Interviewer: The target is NGG1p interacting factor NIF3: MEQIVKLIVAVPEAHEEKVRLALGKAGAGRIGNYDYCSFVYKGVGHYRPLEGTKPFIGEHGAIADVAEVHIATVCFVSDLPRVLAAMREAHPYEEIAYDIIPLRNHEFAHLVPRKNNNGKKHNGKKP

The starting binder is a nanobody: QVQLQESGGGLVQPGGSLRLSCAASGTSLRNAVLGWYRQAPGKERELVASIVSPDLIWYAESVEGRFTISRDNVKNTLYLQMNSLKPEDTAMYYCRDFLGLSWGQGTQVTVSS

Predicted structure:
Amino acid sequence: MEQIVKLIVAVPEAHEEKVRLALGKAGAGRIGNYDYCSFVYKGVGHYRPLEGTKPFIGEHGAIADVAEVHIATVCFVSDLPRVLAAMREAHPYEEIAYDIIPLRNHEFAHLVPRKNNNGKKHNGKKP
Amino acid sequence: QVQLQESGGGLVQPGGSLRLSCAASGTSLRNAVLGWYRQAPGKERELVASIVSPDLIWYAESVEGRFTISRDNVKNTLYLQMNSLKPEDTAMYYCRDFLGLSWGQGTQVTVSS
Repeated sequence: MEQIVKLIVAVPEAHEEKVRLALGKAGAGRIGNYDYCSFVYKGVGHYRPLEGTKPFIGEHGAIADVAEVHIATVCFVSDLPRVLAAMREAHPYEEIAYDIIPLRNHEFAHLVPRKNNNGKKHNGKKP
Repeated sequence: QVQLQESGGGLVQPGGSLRLSCAASGTSLRNAVLGWYRQAPGKERELVASIVSPDLIWYAESVEGRFTISRDNVKNTLYLQMNSLKPEDTAMYYCRDFLGLSWGQGTQVTVSS
């Protein structure tokens, strides 16, 4: 199992879908046979733009309180350069708040193997 | 304006070594997200190594243990040390600055007996 990281990106609420889909298109959120996997948390971002910045939201010298989300997803290290490039392209902020947290899942994959669902089909018949 | 210039390619026998260089101008590679791609004739470009930070380096399975990616911040240069070269490593090699969306023009590596 290849090494993965947790990627968490703070995004203004209005741009959540654009950024989330850009991350997934670049390869973030692959878990087994599922892609575009992520989790979104709503909250309030706080920051003060300093002199020399070009804030998307807010005024120099004033603390901004912005409805934001955190998009939390996973990313293979091999995909991370493309995913970060996609994040930067899609994100409205001059300075993006994001976290990259190395995970140890690849060391423990043998402890939580993929379940085998053979023989379990959702039967579409009706009565 | 960012420019990337690869060098260090050439003709080498199987089992030999080469060190590729990618010199940058117009930007600092100190905090760049960088990689090496290769493209063999008739194939798509493939990422063979990337460096997001000194602690977050990735290698393709086909080159792991033989290739080493590194960055020299003083010389503003990305390197790829290629050891134990095989004929299947024959390709045009390109460096890329992912966040700057920049490519170099490539350097040819040919491994033949």

Where do they meet?

Designer: The site comprises helical target residues from V77 to R88, strand residues V5, Y98 and I100 to P102, and loop residues E2 and Q3. All structures and outcomes here are computed, not measured. Numbering runs sequentially along each chain, without an antibody scheme, and mutations are always in the binder.

Interviewer: What comes of S to I at position 50, in CDR2, with L to I at position 99, in CDR3?

Designer: S50 grazes target V77 and P81, while L99 rests on target L84 and makes a backbone hydrogen bond to R88. Predicted affinity rises sharply, making this mutant the incumbent, the design that further mutations build on. I50 lies against target V77, S78 and P81, and I99 meets target L84 and Y98 but loses the bond. Isoleucine plausibly fills space that serine leaves empty, though either mutation could be responsible.

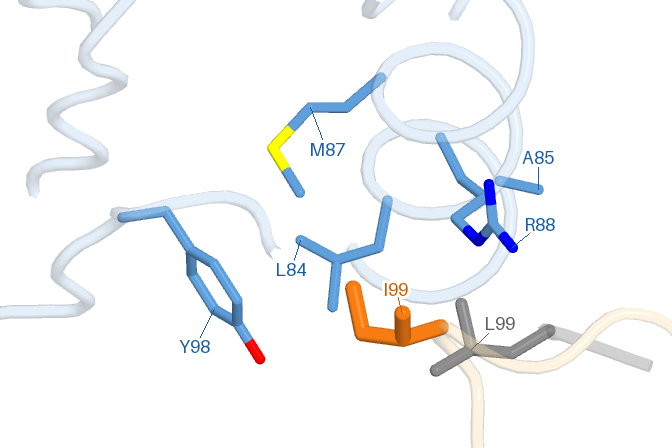
L to I at position 99 near target L84, R88 and Y98, with the old side chain gray, the new one orange and target residues blue. The close-ups each come from a single predicted structure, whose polar contacts are dashed; the description keeps to bonds found in a majority of the models.

Interviewer: And W to L at position 58, with F to Y at position 98?

Designer: W58 covers target V77 and S78, and F98 sits on target P81. The mutant is predicted to bind far more weakly, and has no reliable placement. Losing the broad tryptophan ring may matter, as may adding a hydroxyl beside a nonpolar proline.

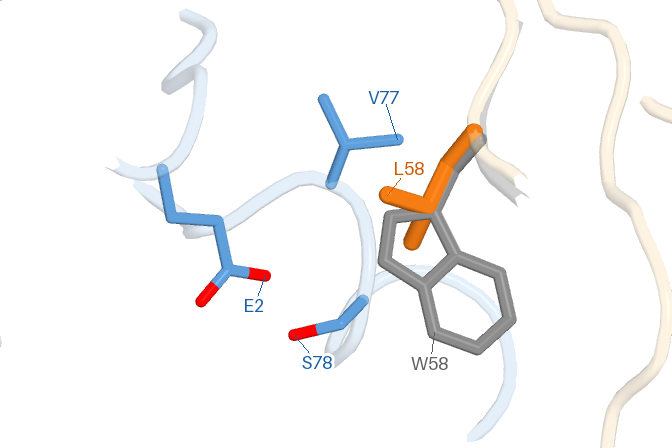
W to L at position 58, beside target E2, V77 and S78.

Interviewer: What about V to P at position 33, in CDR1, with L to Q at position 101?

Designer: V33 touches target L84, and L101 touches target A85. Predicted affinity rises, and both mutations are kept. P33 reaches target I100 as well as L84, while Q101 only brushes A85. Proline may stiffen the loop while adding nonpolar contact, but its effect cannot be separated from glutamine's.

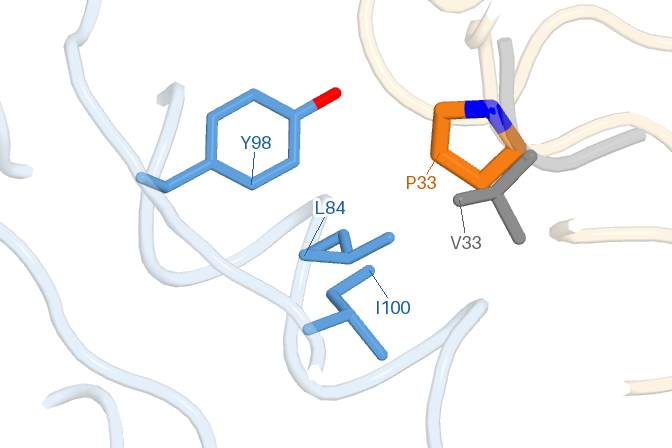
V to P at position 33, with target L84, Y98 and I100.

Interviewer: How does P to T at position 33 fare with D to N at position 55?

Designer: P33 lies on target L84 and I100, and D55 skims target Q3. Predicted affinity falls steeply. T33 retains only a faint touch on target I100, and N55 has no stable partner. A partly polar threonine probably suits this greasy patch poorly.

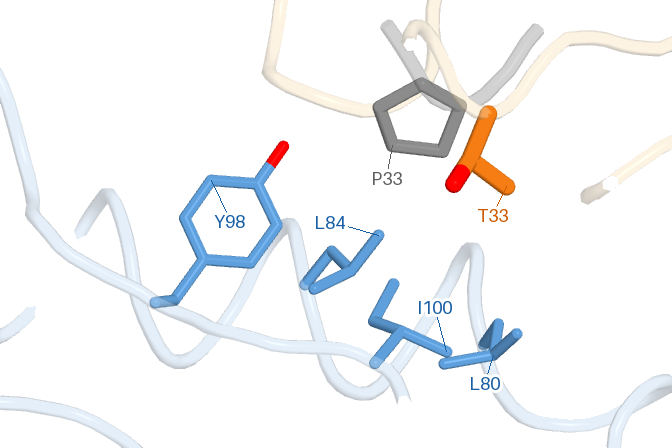
P to T at position 33, among target L80, L84, Y98 and I100.

Interviewer: Take D to R at position 55, with I to M at position 99.

Designer: D55 hardly reaches target Q3, and I99 contacts target L84 and Y98. Predicted affinity is essentially unchanged, so the incumbent stays. R55 is just as peripheral, while M99 adds target M87 and R88, including a backbone hydrogen bond to the latter. These contacts do not explain the lack of gain.

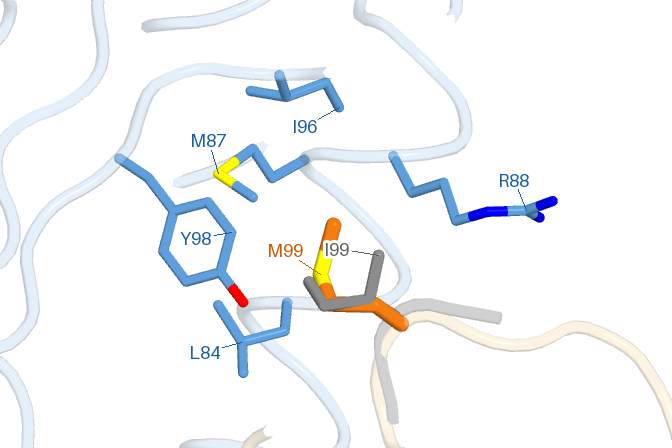
I to M at position 99, near target L84, M87, R88 and Y98.

Interviewer: And P to I at position 33, with W to G at position 58?

Designer: P33 meets target L84 and I100, and W58 spans target E2, V77 and S78. Binding is predicted to be much weaker, with no dependable arrangement of the complex. Glycine removes the whole aromatic side chain, a likely cost, although losing proline may contribute.

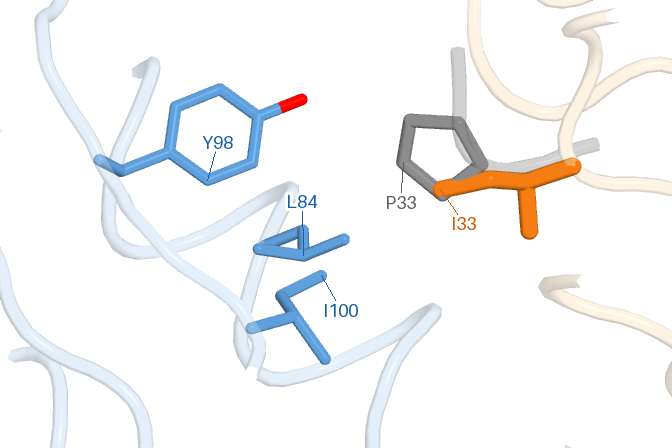
P to I at position 33, beside target L84, Y98 and I100.

Interviewer: What of P to R at position 33, with D to T at position 55?

Designer: These replace the proline on target L84 and I100 and the aspartate near target Q3. Predicted affinity falls a long way, and the binder's placement is uncertain. I suspect that a long, charged arginine is hard to accommodate against hydrophobic residues.

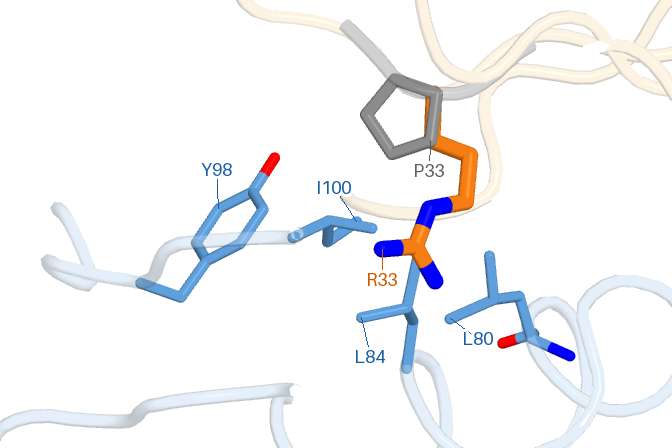
P to R at position 33, overlaid on the incumbent's pose near target L84, Y98 and I100.

Interviewer: How about L to I at position 56, with F to L at position 98?

Designer: L56 contacts target Q3, V5, V77 and P102, and F98 contacts target P81. This mutant is predicted to bind more tightly and becomes the incumbent. I56 trades target Q3 for I100, and L98 keeps target P81. Elsewhere, P33 gains target Y98, and D55 forms a backbone hydrogen bond to target Q3. The pair may seat the binder better against the strands.

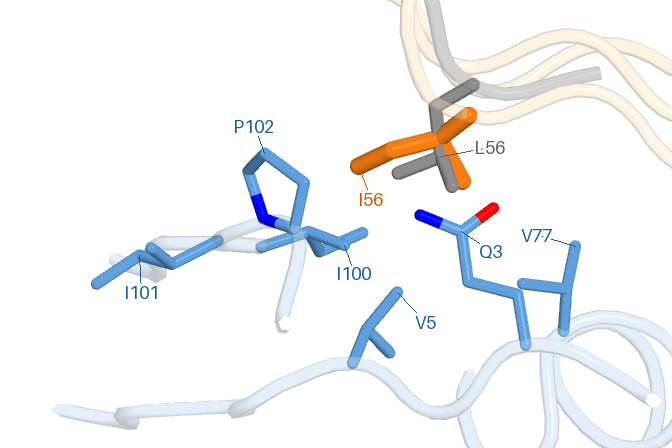
L to I at position 56, among target Q3, V5, V77, I100 and P102.

Interviewer: Consider P to Y at position 33, with L to I at position 98.

Designer: P33 now rests on target L84 and Y98, and L98 on target P81. Predicted affinity falls sharply. The new residues keep those partners, and Y33 adds target I100. However, binder L47, I50 and V52 lose target P81, S78 and I100, respectively. The bulky ring may displace its neighbours, at a cost that a new hydrogen bond from W58 to target E2 apparently cannot repay.

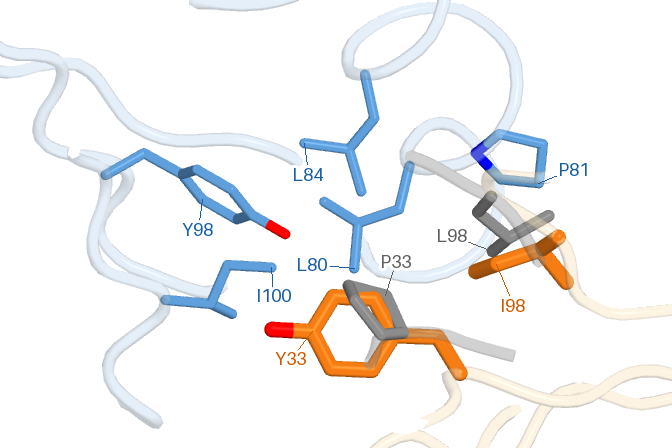
P to Y at position 33 and L to I at position 98, with target P81, L84, Y98 and I100.

Interviewer: What happens with W to T at position 58 and I to Y at position 99?

Designer: W58 covers target E2, V77 and S78, and I99 touches target L84 and Y98. The mutant is predicted to bind more weakly. T58 loses target E2. Y99 leaves target L84 and lies against M87, R88, I96 and Y98, with hydrogen bonds to R88 and I96. Those bonds may not make up for reduced hydrophobic coverage.

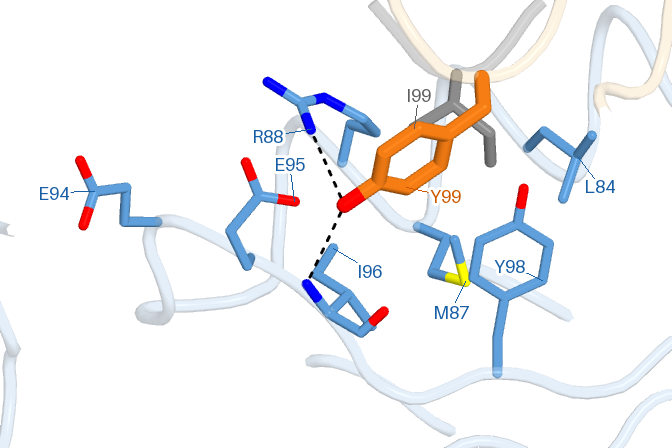
I to Y at position 99, near target L84, M87, R88, I96 and Y98.

Interviewer: And I to K at position 56, with Q to L at position 101?

Designer: I56 nestles among target V5, V77, I100 and P102, and Q101 now leans on target A85. Predicted affinity falls heavily, and no clear binding geometry emerges. Earlier incumbents tolerate leucine at 101, so the likelier cause is lysine's charge in a nonpolar pocket.

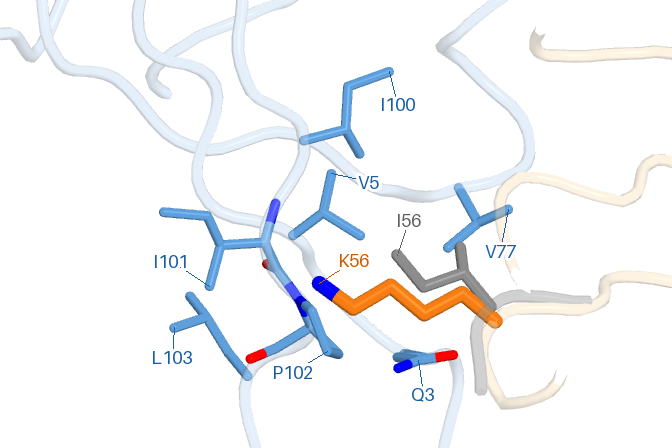
I to K at position 56, overlaid on the incumbent's pose among target V5, V77, I100 and P102.

Interviewer: What about W to F at position 58, with L to Y at position 98?

Designer: W58 lies across target E2, V77 and S78, and L98 against target P81. Much weaker binding is predicted, without a trustworthy structure. Phenylalanine may be too small at 58, or tyrosine too bulky and polar at 98. Both mutants with that tyrosine also lack the tryptophan, so the causes remain entangled.

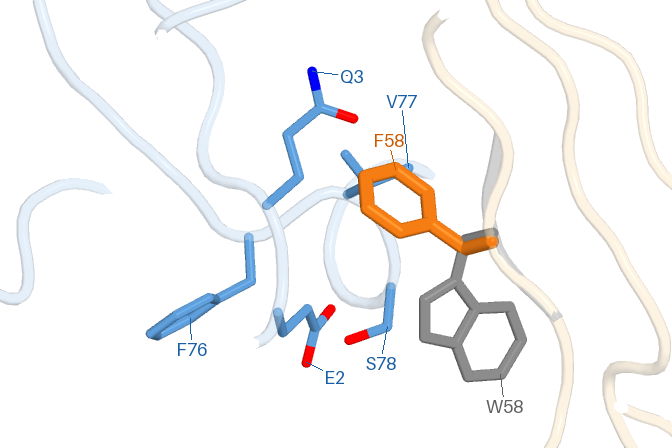
W to F at position 58, overlaid on the incumbent's pose beside target E2, V77 and S78.

Interviewer: Take L to I at position 98, with Q to Y at position 101.

Designer: L98 touches target P81, and Q101 touches target A85. Predicted affinity falls. I98 contacts target L80, P81 and L84, Y101 moves to target R88, and P33 loses target Y98. Extra contact along the helix may come at the expense of the fit beside it.

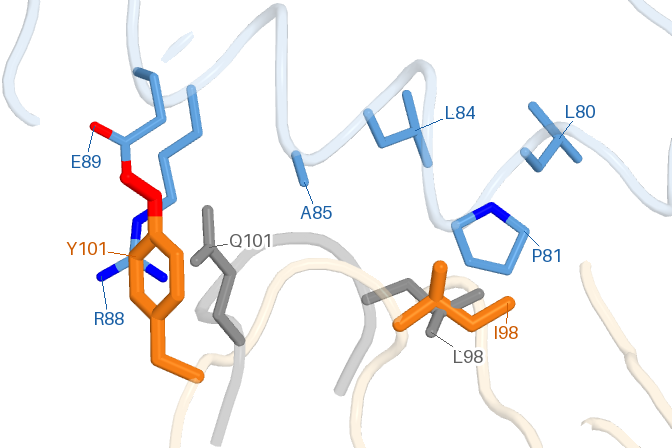
L to I at position 98 and Q to Y at position 101, with target P81, L84, A85 and R88.

Interviewer: How does D to E at position 55 do with L to V at position 98?

Designer: D55 has its backbone hydrogen bond to target Q3, and L98 sits on target P81. The mutant is predicted to bind far more weakly. Both interactions survive, while E55 adds target P102 and V98 adds target L84, so the contacts offer no explanation. Valine, like isoleucine, branches next to the backbone, which might strain CDR3 here.

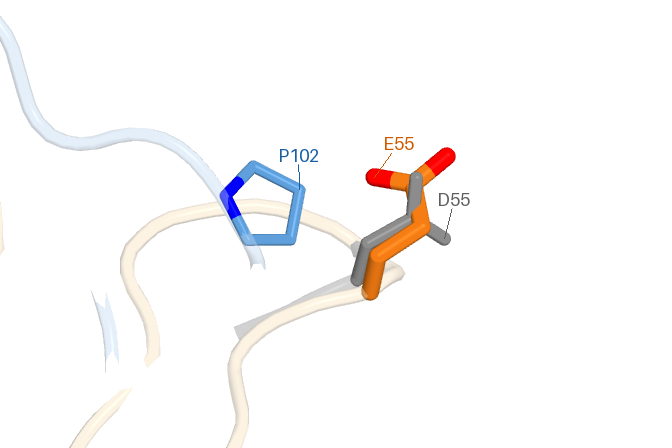
D to E at position 55, beside target P102.

Interviewer: And P to V at position 33, with D to E at position 55?

Designer: P33 meets target L84 and Y98, and D55 bonds to target Q3. Here predicted affinity falls. E55 preserves the backbone bond, but V33 holds only target L84. That fits a preference for proline, although glutamate appears in the previous mutant too and may share the blame.

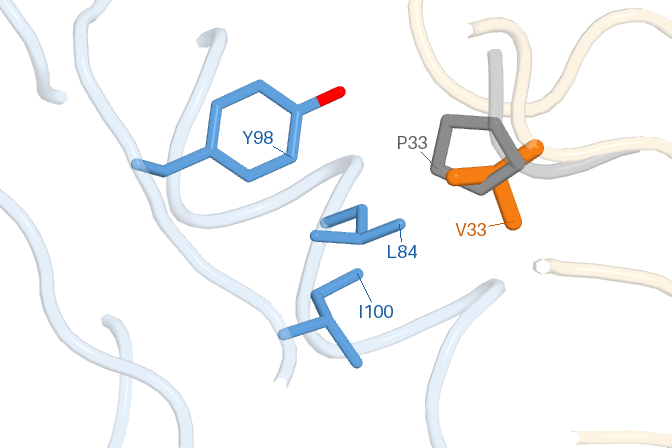
P to V at position 33, with target L84, Y98 and I100.

Interviewer: What comes of I to K at position 50, with I to F at position 56?

Designer: I50 covers target V77, S78 and P81, and I56 sits among target V5, V77, I100 and P102. Predicted affinity falls steeply, leaving no convincing placement. Burying lysine's charge could be costly, and a rigid phenyl ring could overfill the pocket.

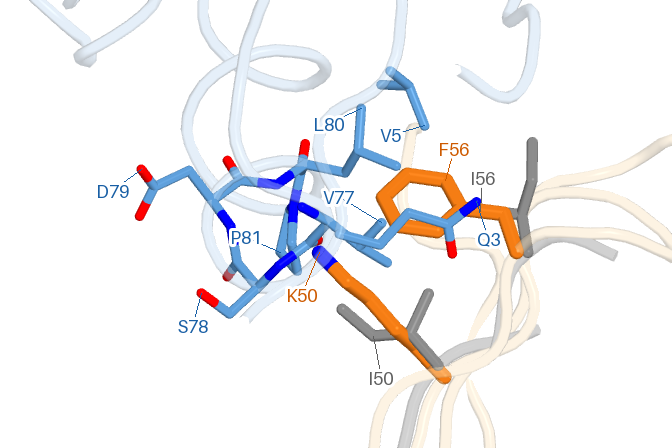
I to K at position 50 and I to F at position 56, overlaid on the incumbent's pose near target V5, V77, S78 and P81.

Interviewer: Consider P to A at position 33, with L to P at position 98.

Designer: P33 rests on target L84 and Y98, and L98 on target P81. Weaker binding is predicted. A33 just grazes target L84, while P98 touches target P81 and L84. Binder I50 also loses target V77, and I56 loses target I100, suggesting that the smaller residues loosen the fit well beyond their own loops.

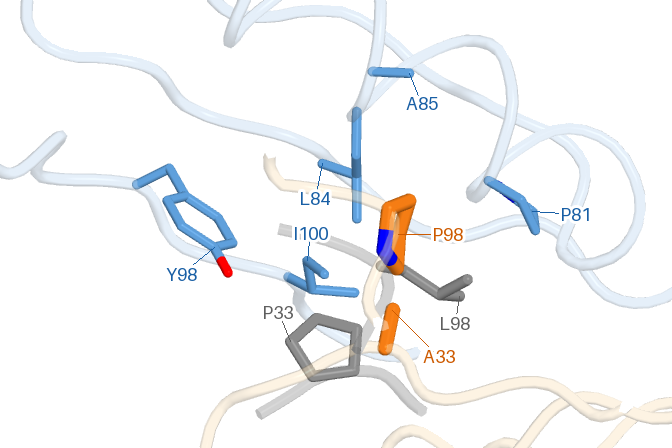
P to A at position 33 and L to P at position 98, with target P81, L84, Y98 and I100.

Interviewer: What about I to L at position 50, with L to K at position 98?

Designer: I50 contacts target V77, S78 and P81, sharing that proline with binder L98. Predicted affinity falls sharply, and the complex has no well-defined arrangement. A charge beside this nonpolar surface is a plausible cause, though the altered branching at 50 may also count.

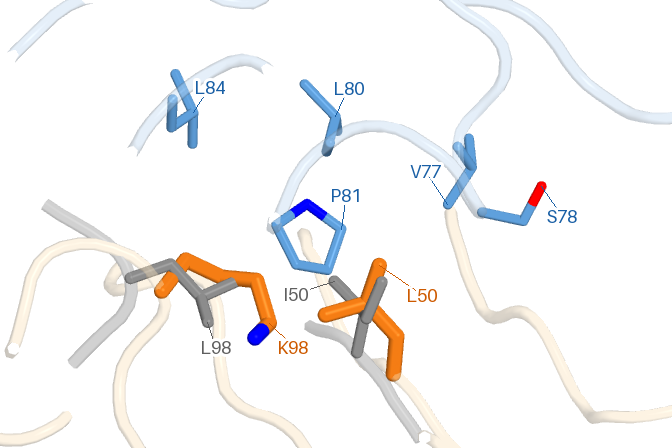
I to L at position 50 and L to K at position 98, near target V77, S78, P81 and L84.

Interviewer: Which design comes out best overall?

Designer: The incumbent carrying P33, I50, I56, L98, I99 and Q101. It has a confidently modelled interface and is predicted to bind far more tightly than the start. Its sequence is: QVQLQESGGGLVQPGGSLRLSCAASGTSLRNAPLGWYRQAPGKERELVAIIVSPDIIWYAESVEGRFTISRDNVKNTLYLQMNSLKPEDTAMYYCRDLIGQSWGQGTQVTVSS

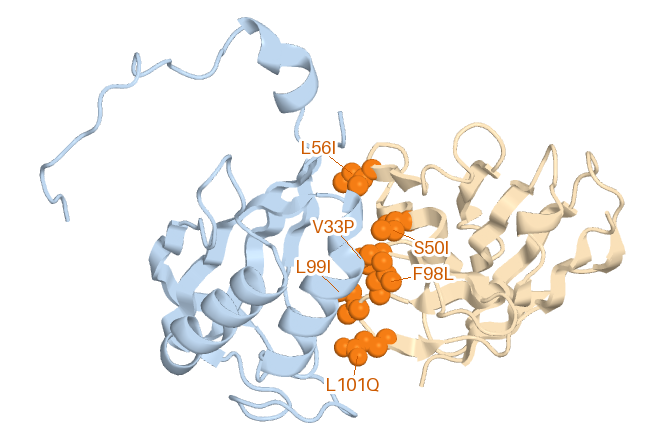
The final complex, with the target pale blue, the binder pale orange and side chains that differ from the start as orange spheres.

Interviewer: So what does this target want from a binder?

Designer: The predictions favor compact hydrophobic side chains, with the caution that every mutation comes paired with another. In CDR2, that means isoleucine at 50 over target V77, S78 and P81, and isoleucine at 56 among target V5, V77, I100 and P102. Beside them, a broad tryptophan at 58 covers target E2, V77 and S78, and D55 supplies a backbone hydrogen bond to target Q3.

Proline at 33 and isoleucine at 99 share target L84 and Y98, with methionine apparently tolerated at 99. Leucine at 98 joins framework L47 on target P81, while position 101 accepts a polar glutamine by target A85.

The predictions argue against positive charges at 33, 50, 56 and 98, against aromatic rings at 33 and 56, and against replacing binder P33, W58 or L98. They favor a close fit across all three loops over extra contacts at any one position.